Researcher: The target is TolC, an outer membrane protein of Gammaproteobacteria, and the site is a helical surface. The binder is a nanobody, with residues numbered sequentially along each chain.

The target sequence, possibly just part of the protein: MVNSQVKQAQYNFVGASEQLESAHRSVVQTVRSSFNNINASISSINAYKQAVVSAQSSLDAMEAGYSVGTRTIVDVLDATTTLYEAKQQLANARYTYLINQFKYQIRAGYAERAGSARA

The starting nanobody: EVQLVESGGGLVQPGGSLTLSCAASGFTLRNKPMAWYRQAPGKKRELVAGILTSGRGLYMDSVKGRFTISRDNAKNSVYLQMNSLRAEDTAVYYCATNIRRRDSSGELVRVKLWGQGTLVTVSS

Computed backbone of the complex, before any changes:
């Protein structure tokens, strides 16, 4: 009778310990995923910065060609569209970075608080 | 819904004037260049004028000095002031801009968005 109660308590403790470890791994994975999202956001910002530079250079060339008669109105309109689309993509990427930064700070704060409570 | 709606067409005598309007709904025109095209009966649709995001107008030689393109970003609209109209200006006038849409594969592609057009008739 007493040995059965002791064995049940041991099983319950092992189960609770395994549940805590699984929750810990899940929180760590969430923080790592959030950090990877920040890095992906930085890469996107750098790519769109280059796209804006390239699109601005192309527009400058089209306007110069238009002024001397070697390029058309359509060339200038198309280059302008490309430039402003690139600027919009850069703005969206910067916004995504800010969102991912905020998410990381919240998730990292939760992970630290959960670790402190265990200690 | 994303659309462009032209208005202001009608019957006018040679030498007369009309103002066409193009109102956008479902998206903002502020950061988009816009263009007016026209299509006369039996002819291909041709560019008439364009307006940059800065407000600078660009014109085909056939309308330069007679037509003025302008924009009002607060009203989300573009206008074409047509003066000294001639019989050869008779056409359906369309405003157009580029937008992004997802194609059948889910990729965003640049697509030209057209209005339904407004008829301008210059009777000779």

Modeller: Every structure and binding outcome here comes from computation, and none is measured.

Researcher: The first round mutates the binder with R56Y+Y59G. Tell me whether that affects binding.

Modeller: In CDR2, R56 forms a salt bridge with target E63, and Y59 grazes target I73. Predicted binding weakens, and the variant has no reliable placement. Losing the charge pair is a plausible cause, though glycine may also loosen the backbone.

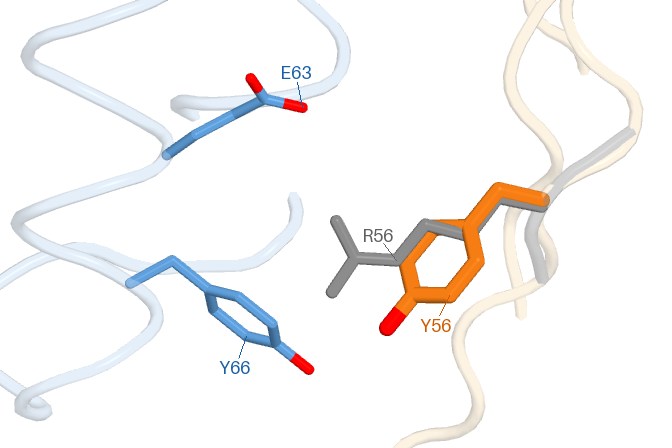
R56Y overlaid on the earlier pose, with the old side chain gray, the new one orange, and target E63 and Y66 blue. Each close-up shows one of several predicted models, with close polar atoms joined by dashes; the description keeps to bonds found in a majority of the models.

Researcher: How does N31V+P33H alter the interaction?

Modeller: In CDR1, N31 rests against target Y84, and P33 against target T80 and T81. The modelled interaction is diminished, with no clear binding arrangement. Histidine may be too bulky for proline's place, but I can't separate the mutations.

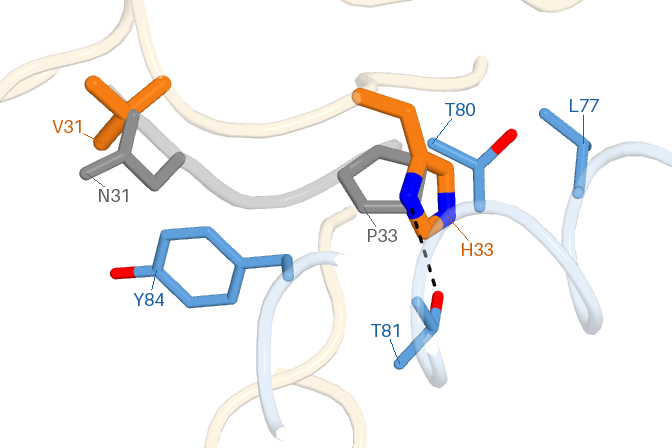
N31V+P33H with target L77, T80, T81 and Y84.

Researcher: Estimate whether R56F improves, impairs or maintains binding.

Modeller: This replaces the arginine paired with target E63. It likely impairs binding, by the prediction, and no convincing complex forms. Phenylalanine offers bulk without charge, which suggests that size alone doesn't satisfy this position.

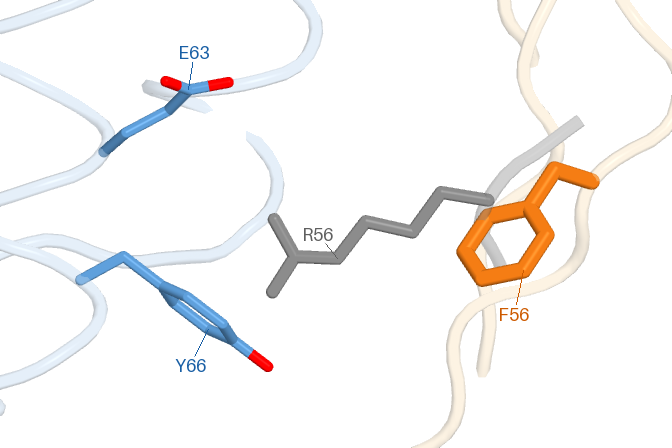
R56F with target E63 and Y66.

Researcher: Does R110N affect how the nanobody binds?

Modeller: R110, in CDR3, lies against target T81, hydrogen-bonds to T82 and forms a salt bridge with E85. The mutation does seem to matter: predicted binding weakens, and the placement becomes uncertain. Short, neutral asparagine probably cannot span those residues.

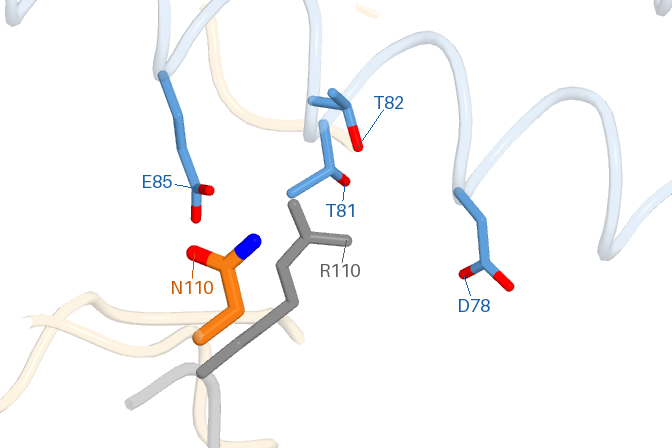
R110N overlaid on the earlier pose, with target D78, T81, T82 and E85.

Researcher: State how R56Y alone alters the interaction.

Modeller: The partner of target E63 changes while binder Y59 stays. The computed interaction is diminished, with no dependable pose. So tyrosine is unfavorable even without Y59G, probably because its hydroxyl cannot replace a positive charge.

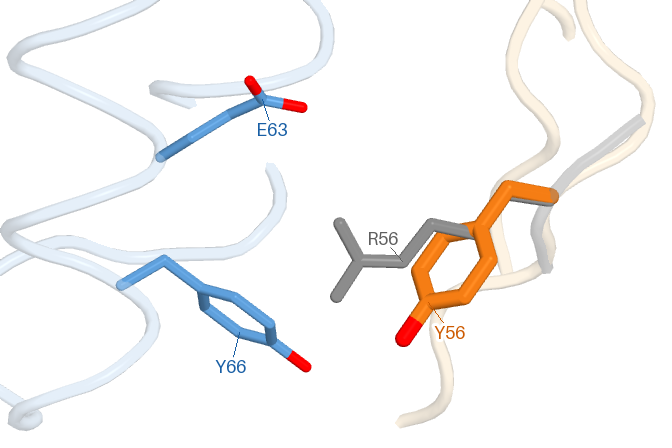
R56Y overlaid on the earlier pose, with target E63 and Y66.

Researcher: Would L52Y+T53F improve, impair or maintain binding?

Modeller: In CDR2, L52 packs against target V76 and T80, while T53 touches target Y84 and hydrogen-bonds to it. The pair is predicted to impair binding, leaving the new contacts unresolved. Adjacent aromatic rings may crowd the helix, though either could be responsible.

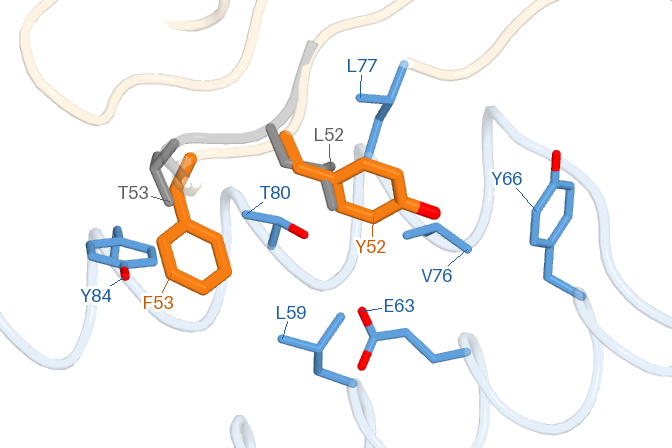
L52Y+T53F overlaid on the earlier pose, with target residues including V76, T80 and Y84.

Researcher: Tell me whether A35V affects binding.

Modeller: A35, in CDR1, just brushes target L77. Binding weakens in the prediction, and the nanobody finds no settled position. Light contact need not mean spare room: branched valine may crowd the interface or the binder's own fold.

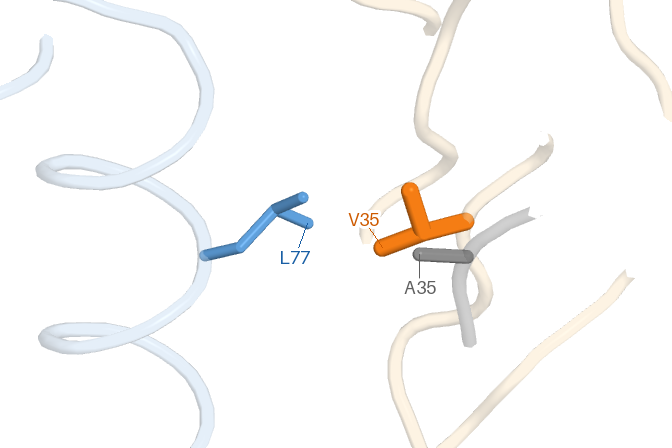
A35V with target L77.

Researcher: What does T28S do to the interaction?

Modeller: T28, in CDR1, has no consistent contact with the target. The predicted interaction is enhanced, so T28S replaces the start as the running best. Serine makes no lasting contact either, so the contacts don't explain the gain.

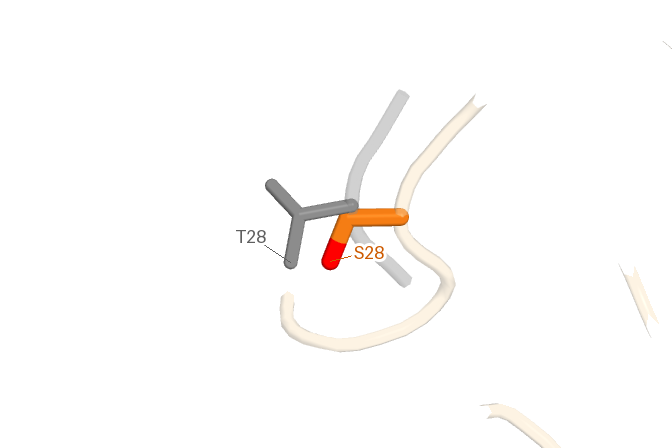
T28S, with no target residue near enough to draw.

Researcher: On that background, what is your estimate for R110K?

Modeller: The arginine engages target T81, T82 and E85. Lysine is expected to impair binding greatly, and no trustworthy pose emerges. Since it keeps the charge, I infer that arginine's reach and flat, hydrogen-bonding guanidinium group matter, which also fits the asparagine result.

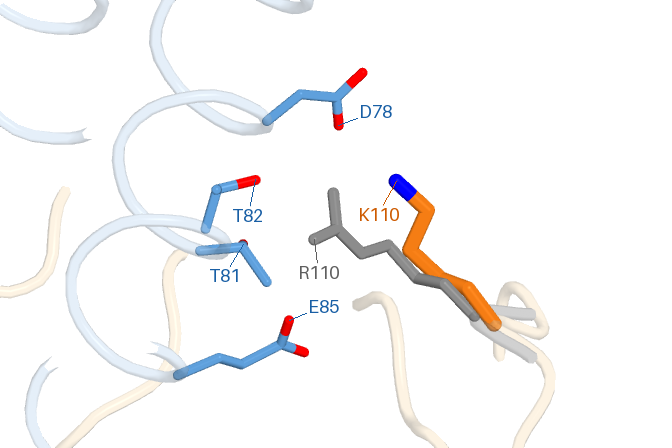
R110K overlaid on the earlier pose, with target D78, T81, T82 and E85.

Researcher: Does T53R+D103L affect binding?

Modeller: T53 touches and hydrogen-bonds to target Y84, while D103 in CDR3 has no steady target partner. Predicted binding weakens sharply, without a well-defined complex. Arginine may be too long for position 53, but D103L could also disturb CDR3.

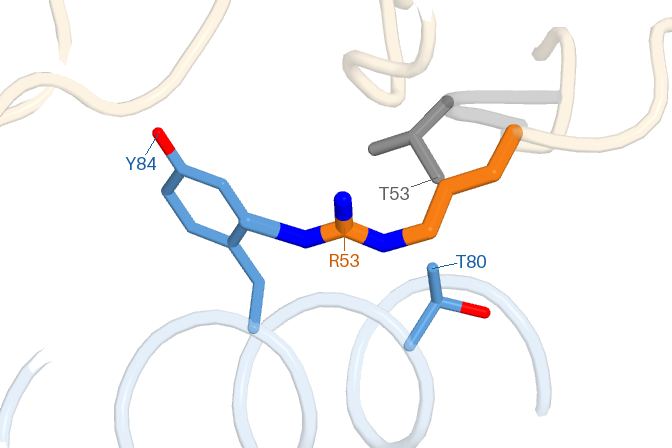
T53R with target T80 and Y84.

Researcher: How does L52Y+Y59V change the interaction?

Modeller: In the running best, L52 sits against target V76, and Y59 skims target Y66 and I73. The modelled interaction is greatly diminished, and the new contacts can't be assigned. Both variants with L52Y lose ground, hinting that the ring fits poorly, but neither isolates it.

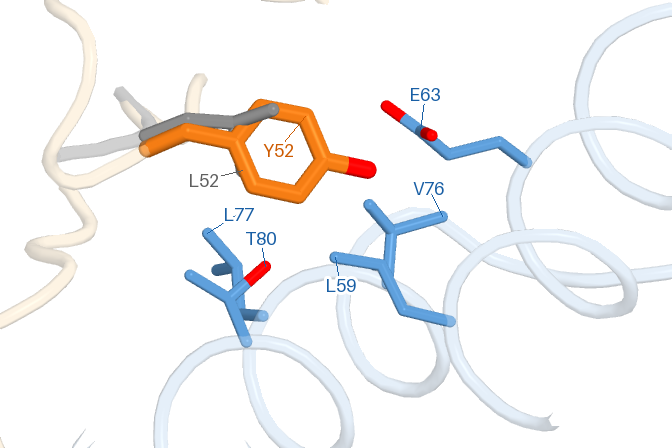
L52Y overlaid on the earlier pose, with target residues including V76, L77 and T80.

Researcher: Is M34L+N98S likely to improve, impair or maintain binding?

Modeller: M34 in CDR1 grazes target L77, and N98 in CDR3 packs against target T81. The pair is predicted to improve binding and joins T28S in the running best. L34 and S98 touch those same residues only lightly. Binder K32 and P33 now meet target Y84, and binder L47 meets target L77. Meanwhile, Y84 loses its contact with binder N31 and its hydrogen bond with T53, and P33 leaves target T81. The interface may be resettling, but neither mutation can take the credit alone.

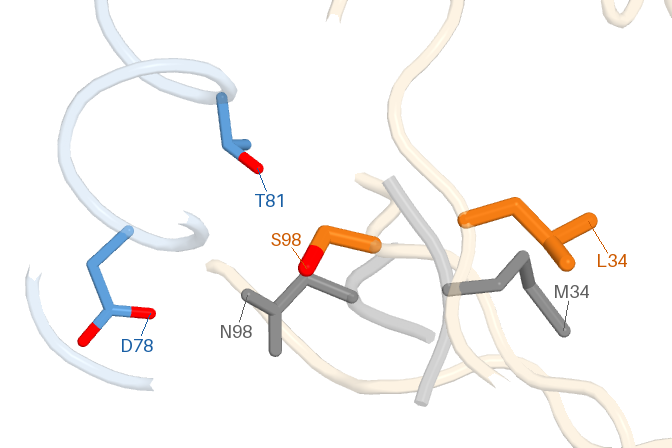
M34L+N98S with target D78 and T81.

Researcher: Tell me whether T53P affects binding.

Modeller: T53 now hydrogen-bonds to target T80 through both backbone and side chain. Predicted binding improves, and T53P enters the running best. Proline gives up those bonds and packs against target T80 and Y84. Binder N31 regains target Y84 and P33 regains target T81, while K32 and P33 leave Y84 and L47 leaves target L77. Proline's compact ring may fit the surface while stiffening the loop.

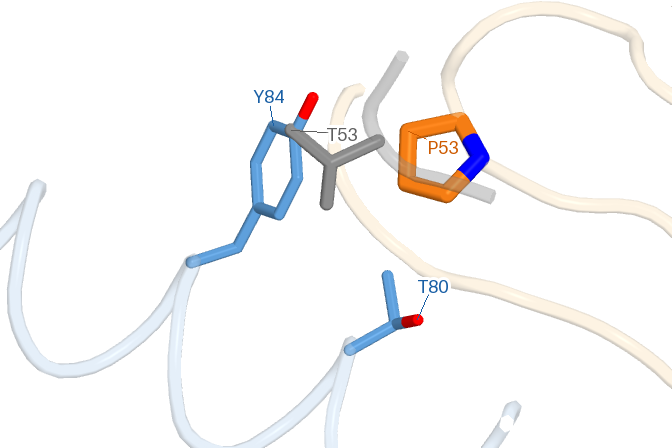
T53P with target T80 and Y84.

Researcher: State how P33K alters the interaction.

Modeller: P33 nestles against target L77, T80 and T81. The computed interaction is greatly diminished, with no credible placement. Long, charged lysine probably suits this uncharged patch poorly, and a need for compactness would fit the earlier histidine variant too.

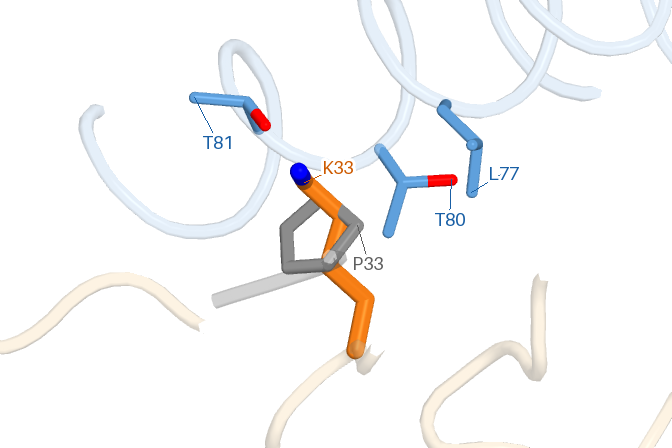
P33K with target L77, T80 and T81.

Researcher: Estimate the effect of P53H+S98Y on binding.

Modeller: P53 rests on target T80 and Y84, and S98 brushes target T81. The pair likely impairs binding, according to the model. H53 hydrogen-bonds to T80 through backbone and side chain and touches target L83, while Y98 packs against T81. Binder K32 and P33 return to Y84, and L47 to target L77, but N31 loses Y84 and P33 loses T81. The new contacts may not repay the added bulk or the loss of proline's rigidity.

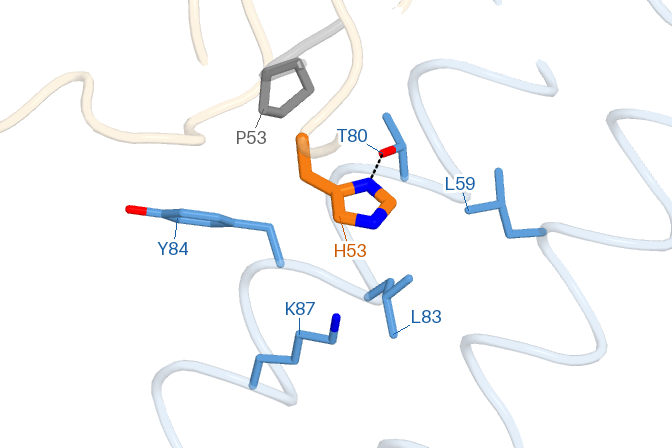
P53H with target residues including T80, L83 and Y84.

Researcher: Does S98L+R110N affect binding?

Modeller: S98 lightly touches target T81. R110 lies along T81, hydrogen-bonds to target T82 and the D78 backbone, and pairs with E85. Predicted binding weakens greatly, and the pose is unresolved. R110N is unfavorable alone, so losing that network probably contributes, while leucine's share is unknown.

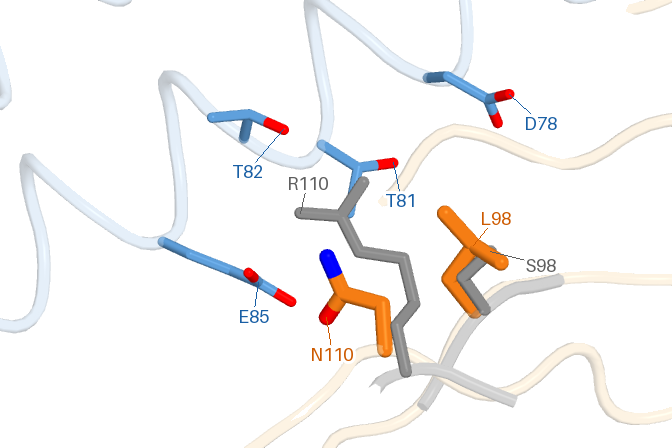
S98L+R110N overlaid on the earlier pose, with target D78, T81, T82 and E85.

Researcher: Which design ranks best overall?

Modeller: T28S+M34L+T53P+N98S. Its predicted binding is far better than the start's, with moderate confidence in the modelled interface.

Its sequence: EVQLVESGGGLVQPGGSLTLSCAASGFSLRNKPLAWYRQAPGKKRELVAGILPSGRGLYMDSVKGRFTISRDNAKNSVYLQMNSLRAEDTAVYYCATSIRRRDSSGELVRVKLWGQGTLVTVSS

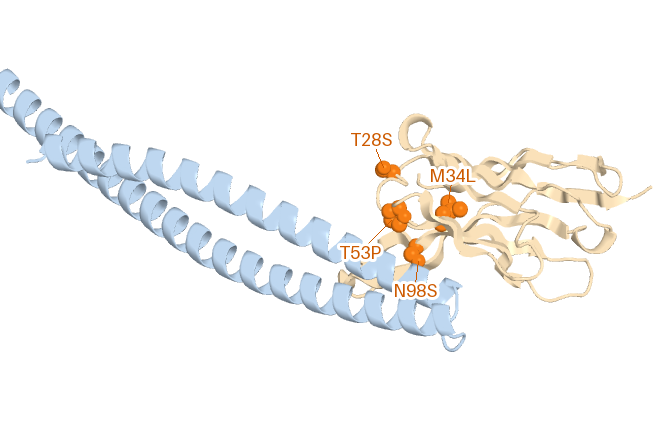
The whole final complex, with the target pale blue, the binder pale orange, and side chains that differ from the start as orange spheres.

Researcher: What does this target want from a binder?

Modeller: The predictions favor arginines facing its glutamates: binder R56 for target E63, and binder R110 for target E85 and nearby D78, T81 and T82. Binder R100 also pairs with E85, while L47, L58 and M60 cover target I73, with L58 reaching Y66 and V76. No round varies those supporting positions.

Along the target's L77, T80, T81 and Y84, the predictions favor compact, uncharged side chains: proline at binder positions 33 and 53, alongside N31 and L52. They also favor serine at 28, for unclear reasons, and L34 with S98 as a pair.

They argue against aromatic rings at 56, lysine or asparagine at 110, lysine at 33 and valine at 35. Bulkier residues at 52, 53 and 98 also look best avoided, though that evidence comes only from paired mutations.